# Antibody variants against DicC

The target is DicC, a DNA-binding transcriptional regulator from Enterobacterales.

Target sequence: MHKTDVLEFFKGTSKTAIALGVSHSAVCQWGHIIPEKQALKAEKITEGKLKYDPSDYQKPTAPAA

Starting antibody Fv: VH: QVQLVQSGAEVKKPGASVKVSCKASGYPITEHYVHWVRQAPGQGLEWMGWISARLDLTNYAQKVQGRVTMTADTSTSTAYMDLRSLRSDDTAVYYCARLDSLTGDGVWGQGTTVTVSS VL: DIVMTQTPLSLSVTPGQPASISCKSSQSLNPKNGKDRLYWYLQKPGQPPQLLIYEASNRASGVPDRFSGSGSGTDFTLKISRVEAEDVGIYYCMQQPGISSTFGQGTKVEIK

Here is the predicted structure of the unmutated complex.
Amino acid sequence: MHKTDVLEFFKGTSKTAIALGVSHSAVCQWGHIIPEKQALKAEKITEGKLKYDPSDYQKPTAPAA
Amino acid sequence: QVQLVQSGAEVKKPGASVKVSCKASGYPITEHYVHWVRQAPGQGLEWMGWISARLDLTNYAQKVQGRVTMTADTSTSTAYMDLRSLRSDDTAVYYCARLDSLTGDGVWGQGTTVTVSS
Amino acid sequence: DIVMTQTPLSLSVTPGQPASISCKSSQSLNPKNGKDRLYWYLQKPGQPPQLLIYEASNRASGVPDRFSGSGSGTDFTLKISRVEAEDVGIYYCMQQPGISSTFGQGTKVEIK
Repeated sequence: MHKTDVLEFFKGTSKTAIALGVSHSAVCQWGHIIPEKQALKAEKITEGKLKYDPSDYQKPTAPAA
Repeated sequence: QVQLVQSGAEVKKPGASVKVSCKASGYPITEHYVHWVRQAPGQGLEWMGWISARLDLTNYAQKVQGRVTMTADTSTSTAYMDLRSLRSDDTAVYYCARLDSLTGDGVWGQGTTVTVSS
Repeated sequence: DIVMTQTPLSLSVTPGQPASISCKSSQSLNPKNGKDRLYWYLQKPGQPPQLLIYEASNRASGVPDRFSGSGSGTDFTLKISRVEAEDVGIYYCMQQPGISSTFGQGTKVEIK
């Protein structure tokens, strides 16, 4: 889940922190991809308007033989 | 080799509870979600929920929300599903499964038959 | 929860003839810039489910090429080009877990 999509949905860092129950500094420290637990929370509280994508958090599967 | 081994069959009366165990071997239970899926006689598959021991997080299907609790014991590599306030329509085979989040490829337990009858 | 609707619920097929199963989701299964998170399973009698198709159209390892998946968004199809006796069982579509998973009702495939 891209940080930019999350910040756009919740209308900024402070509102994102409140919505997800984390500190403002935690949100500021997030990279391009937000933590997996927070992505799952965000999908739940937004009723699917923000979608968790497991490919953001898992390494690609080895090619099939 | 990855394997999921479930506890044995159970017979319960309406209003009782059941707790099914699912022991994982060949991988740390913290590495993957554990899904619970049930199948009533002659019926389709019904997803009940998942647990992630790594994330300390559960998610339940709405139909069983409030009656189910999923837990994991990482020291014994065992997941549990506790279903309370049993009704006759809870009679089913209960599966645990490790489903790949990207491909859906899975390791399934052998199933646990739970019979709820008066 | 996303509702998955399969049609038909039962299918009786003459050996060697084609079969087609439809799966419709209540919401798009395509995440932003991603692939359709739709999966097909076969449950043979007395067995746990086995994966046939992942990401709507990709055959899982060891699945015969007579099985094919198609569709996108909310409408998906599983086709069996020539049904064989070993293909008997119940076919399920499943949406991939984001936060939750759901199965379709199942389609029972029998030989006439």

The site is largely helical and rich in charge. Target L40 lies among E36, K37, K41, E43 and K44, while D5 and the stretch from K51 to S55 offer further surface. Numbering is sequential along each chain, without an antibody scheme. All structures and binding effects here are computed, not measured. Each variant is compared with the reference, the best design so far.

## 1. Light I99D

Light I99, in CDR-L3, rests against target E43 and K44. If tested, I99D should come out behind the starting reference, which stays. The variant cannot be placed reliably. Aspartate probably gives up nonpolar contact and brings negative charge near target E43.

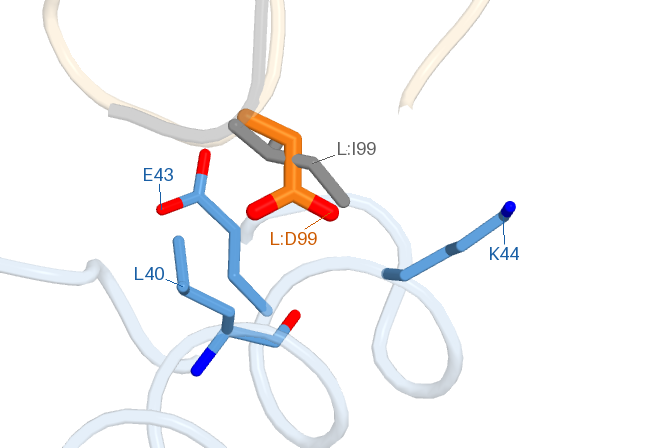
Light I99D on the earlier pose, with the old side chain gray, the new one orange, and target L40, E43 and K44 blue. Throughout, dashed lines are the polar contacts of just the one model drawn; only those that persist from model to model count as bonds in the text.

## 2. Heavy R54M/N59K

In CDR-H2, heavy R54 forms a salt bridge with target E36, and heavy N59 grazes target K44. Predicted affinity falls sharply, and the reference stays. No dependable pose emerges. The removed bridge or repulsion from target K44 could be responsible.

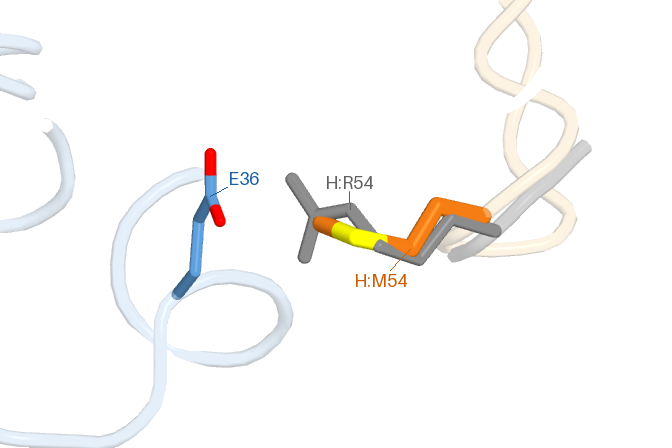
Heavy R54M on the earlier pose, beside target E36.

## 3. Heavy Y33F

Heavy Y33, in CDR-H1, hydrogen-bonds to target E36. The complex bearing Y33F is predicted to be tighter, and this variant becomes the reference. Without its hydroxyl, the ring packs against target L40, suggesting that nonpolar contact is worth more here than the hydrogen bond.

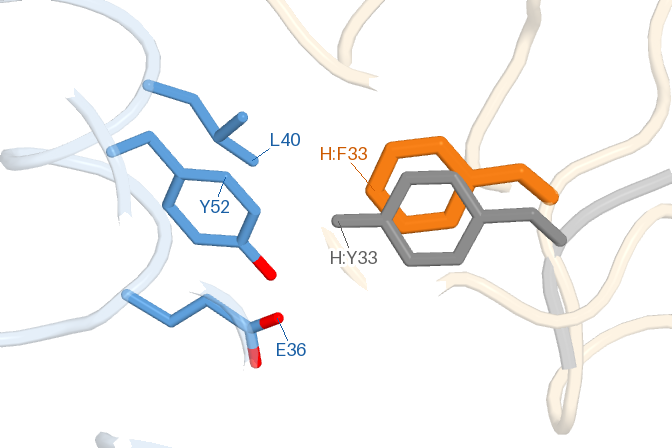
Heavy Y33F with target E36, L40 and Y52.

## 4. Heavy S101P / light P31F

Heavy S101 (CDR-H3) lies against target P54, and light P31 (CDR-L1) just reaches target K51. Computed affinity improves, and both substitutions carry forward. Heavy P101 keeps the P54 contact, while light F31 covers target K51 and D53. A stiffer heavy loop or broader light-chain packing may help, but their shares cannot be separated.

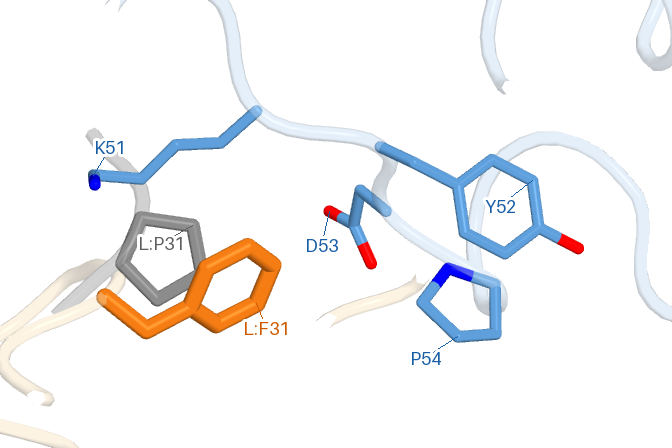
Light P31F with target K51, Y52, D53 and P54.

## 5. Heavy L55H / light R37Y

Heavy L55 (CDR-H2) touches target E36 and has a backbone hydrogen bond to K37. Light R37 (CDR-L1) pairs with target E43 and hydrogen-bonds to the Y52 backbone. For this pair, predicted binding is lower, so the reference stands. Neither new residue holds a stable contact, the pose shifts, and heavy R54 loses its bridge to target E36. The rings may fit poorly where flexible side chains sat.

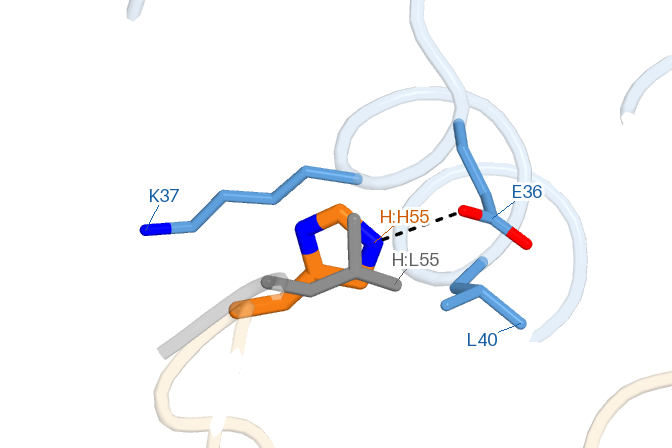
Heavy L55H with target E36, K37 and L40.

## 6. Light F31L

Light F31 packs against target K51 and D53. If tested, F31L should come out ahead, and it becomes the reference. Leucine keeps the same partners. Light S28 gains a backbone hydrogen bond to target K51, light K32 a salt bridge to target D5, and light N33 a hydrogen bond to target D53, although light I99 leaves target L40. The smaller side chain plausibly lets CDR-L1 settle closer.

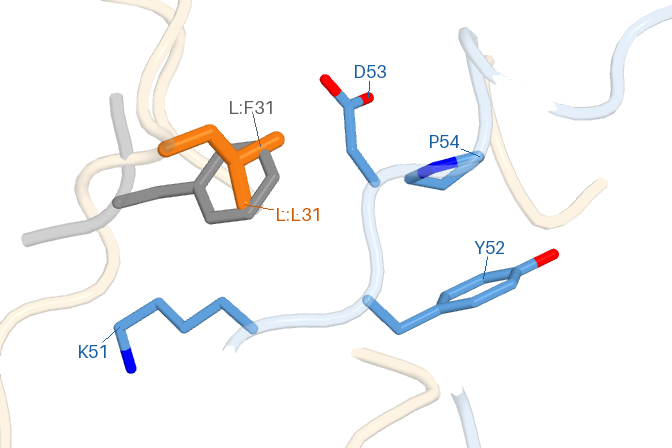
Light F31L with target K51, Y52, D53 and P54.

## 7. Heavy D56W / light K32H

Heavy D56 (CDR-H2) has a backbone hydrogen bond to target K37, and light K32 (CDR-L1) bridges to target D5. Modelled affinity decreases, and neither substitution is kept. Heavy W56 only brushes K37, while light H32 touches target H2 and hydrogen-bonds to D5. Losing either the charge pair or the backbone bond could explain the decline.

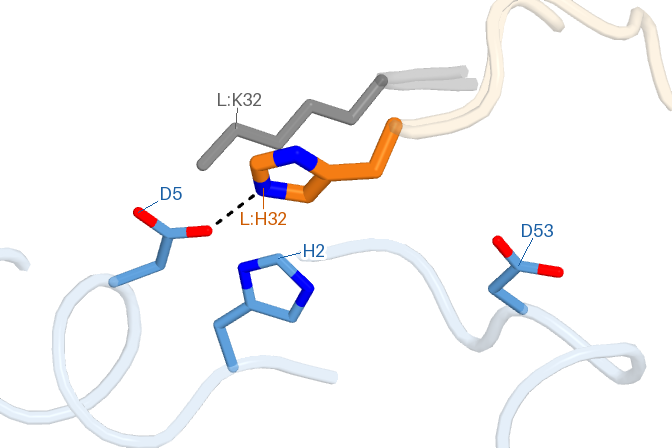
Light K32H with target H2, D5 and D53.

## 8. Light K32N

Light K32, the salt-bridge partner of target D5, now changes alone. The complex is predicted to be looser, so lysine stays. Asparagine still hydrogen-bonds to D5, but heavy D56 and N59 lose their bonds to target K37 and K44, respectively. As with histidine, a hydrogen bond seems a poor substitute for positive charge.

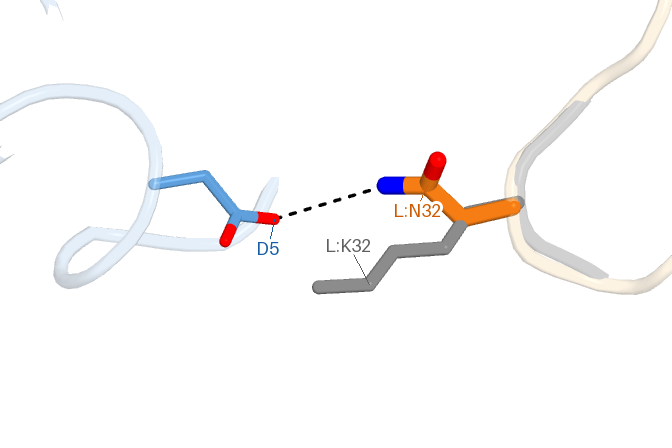
Light K32N with target D5.

## 9. Heavy F33M/L57E / light R37L

Heavy F33 contacts target L40, and heavy L57 (CDR-H2) spans target K37, L40 and K41. Light R37 engages target E43 and the Y52 backbone, near the like charge of K51. Computed affinity shows a large decline, and the reference stays. With no reliable pose, the cause is uncertain. Charge beside target L40, loss of the ring and loss of arginine's polar contacts are all candidates.

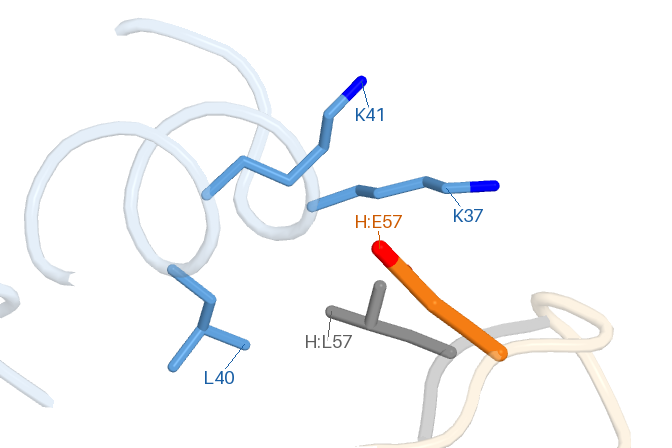
Heavy L57E on the earlier pose, with target K37, L40 and K41.

## 10. Heavy L57W / light G98Y/I99N

Heavy L57 lies across target K37, L40 and K41. In CDR-L3, light G98 skims target E43, and light I99 contacts target E43, E47 and G48. For this combination, predicted binding is far lower, and nothing carries forward. Its placement is unresolved. The large rings may crowd the interface, while asparagine removes nonpolar surface.

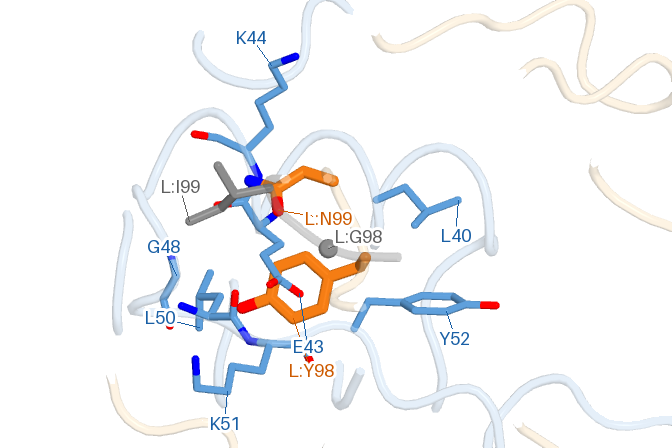
Light I99N and G98Y on the earlier pose, with target residues including E43, K44, G48 and Y52.

## 11. Heavy L55Y / light P97Y/G98S

Heavy L55 contacts target E36 and K37. In CDR-L3, light P97 rests on target Y52, and light G98 grazes target E43. If tested, this variant should come out ahead, and it becomes the reference.

Heavy Y55 keeps leucine's contacts, hydrogen-bonds to target E36 and reaches L40. Light Y97 makes packing and backbone hydrogen-bond contacts with target K51, while light S98 stays marginal. The pose shifts: heavy T58 gains a backbone bond to target K44, and light R37 and I99 meet target P54 and Y52, respectively. Heavy R54 releases target E36, and heavy D56 and L57 lose contacts with target K37. The tyrosines plausibly offset these losses, though no substitution is isolated.

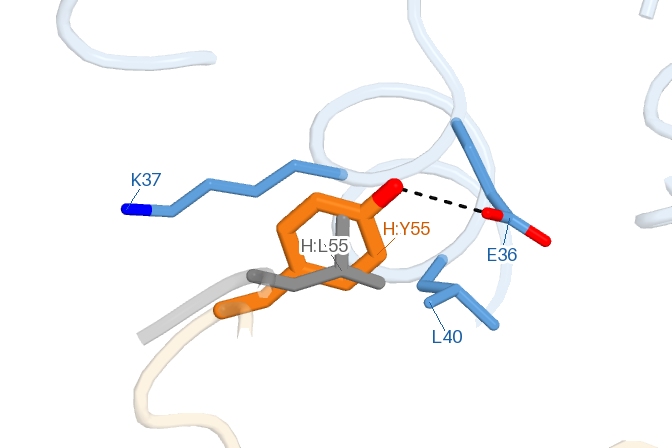
Heavy L55Y with target E36, K37 and L40.

## 12. Heavy F33Y/Y55L / light S98G

Heavy F33 touches target L40, heavy Y55 spans target E36, K37 and L40, and light S98 brushes target E43 and K51. Predicted affinity decreases, leaving the reference in place. Heavy Y33 returns to target E36, heavy L55 lacks tyrosine's E36 hydrogen bond and L40 contact, and light G98 remains peripheral. Thinner heavy-chain coverage of L40 may outweigh the restored heavy R54 salt bridge.

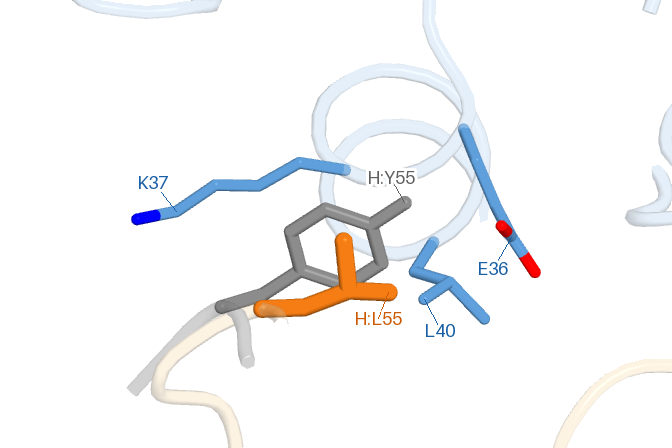
Heavy Y55L with target E36, K37 and L40.

## 13. Light L31R

Light L31 sits against target D53. The modelled complex with L31R is about as tight as the reference, so leucine stays. Arginine keeps the packing, bridges to D53 and bonds to the target Y52 backbone. Other polar contacts form too, but light N33 and Y97 lose hydrogen bonds to target D53 and K51. Gains and losses appear to cancel.

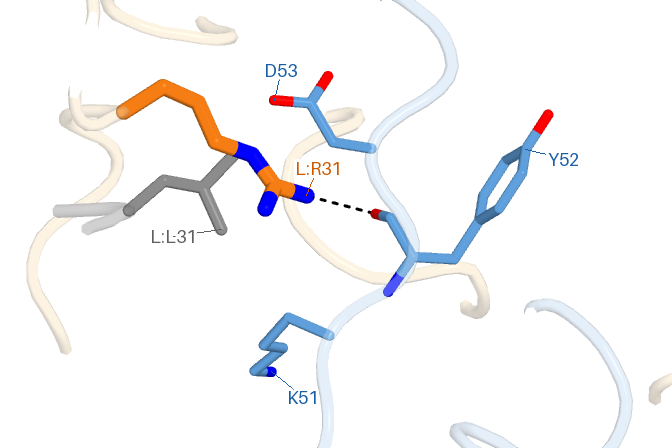
Light L31R with target K51, Y52 and D53.

## 14. Light N33Y

Light N33, in CDR-L1, hydrogen-bonds to target D53 and S55. Computed affinity shows little departure from the reference, which is retained. Tyrosine finds no lasting contact, while heavy L57 regains target K37. The asparagine bonds may add little, perhaps because water competes for them.

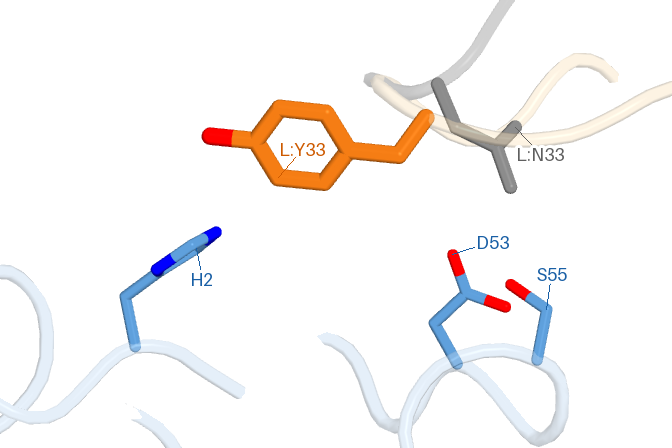
Light N33Y with target H2, D53 and S55.

## 15. Heavy Y55L / light Y97L

Heavy Y55 engages target E36, K37 and L40, and light Y97 engages target K51. For this pair, expected binding is lower, so both tyrosines stay. The leucines retain some packing but lose the hydrogen bonds to E36 and K51. The pose shifts, and heavy R54 and light R37 regain salt bridges, apparently without making up the loss. This supports the tyrosines jointly without ranking them.

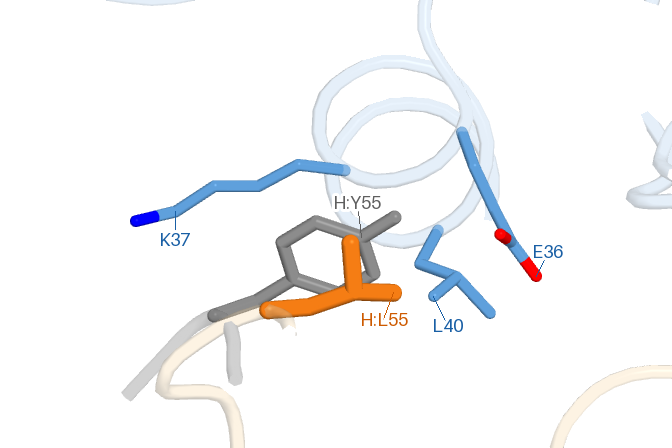
Heavy Y55L with target E36, K37 and L40.

## 16. Light I99N

Light I99 packs against target E43, K44 and Y52, with a backbone hydrogen bond to E43. If tested, I99N should fall behind the reference, and it is not kept. The binder adopts a different pose, in which asparagine only grazes target K49. Together with I99D, this suggests that the position needs nonpolar bulk.

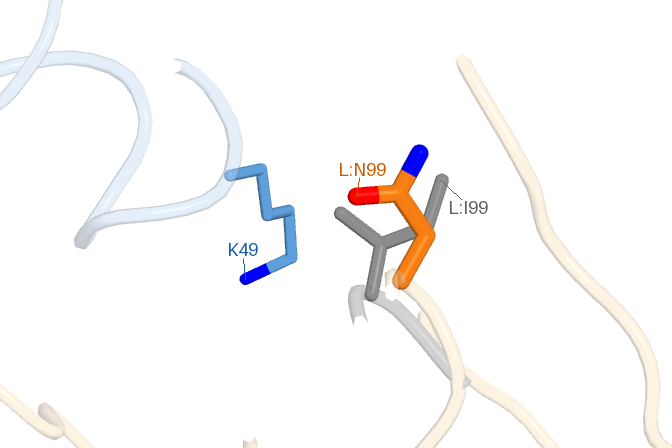
Light I99N near target K49, with the old binder laid onto the new pose.

## Final design and target preferences

Variant 11 is the best overall, with predicted binding far better than the start and a confidently modelled interface. It carries heavy Y33F/L55Y/S101P and light P31L/P97Y/G98S.

Final sequence: VH: QVQLVQSGAEVKKPGASVKVSCKASGYPITEHFVHWVRQAPGQGLEWMGWISARYDLTNYAQKVQGRVTMTADTSTSTAYMDLRSLRSDDTAVYYCARLDPLTGDGVWGQGTTVTVSS VL: DIVMTQTPLSLSVTPGQPASISCKSSQSLNLKNGKDRLYWYLQKPGQPPQLLIYEASNRASGVPDRFSGSGSGTDFTLKISRVEAEDVGIYYCMQQYSISSTFGQGTKVEIK

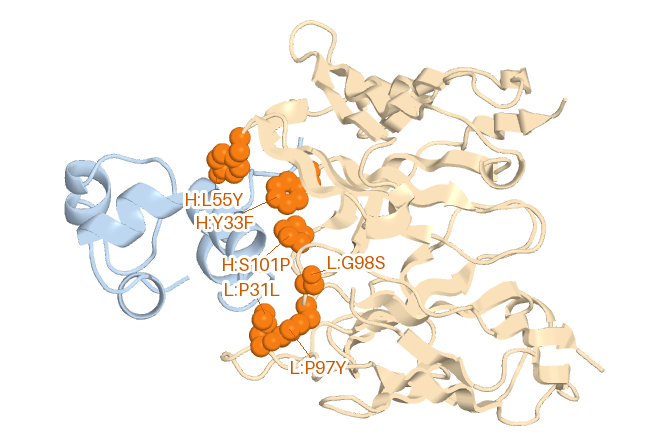
The final complex, with the target pale blue, the binder pale orange, and side chains that differ from the start as orange spheres.

The predictions favor nonpolar cover over target L40, supplied by heavy F33, W50, Y55 and L57. Phenylalanine is preferred to tyrosine at heavy 33, whereas tyrosine at heavy 55 can both pack and bond to target E36. Heavy P101 and L102 and light R37 cover target P54, and light Y97 meets target K51. Support for heavy Y55, heavy P101 and light Y97 comes only from combined substitutions.

Single substitutions favor isoleucine at light 99, a positive lysine at light 32 opposite target D5, and leucine or arginine at light 31 against target D53. Light 33 tolerates tyrosine. The predictions argue against small polar residues at light 99, loss of charge at light 32 and, less certainly, acidic or very bulky residues at heavy 57. Although the site is highly charged, an added salt bridge does not reliably improve predicted binding when other contacts are lost in exchange.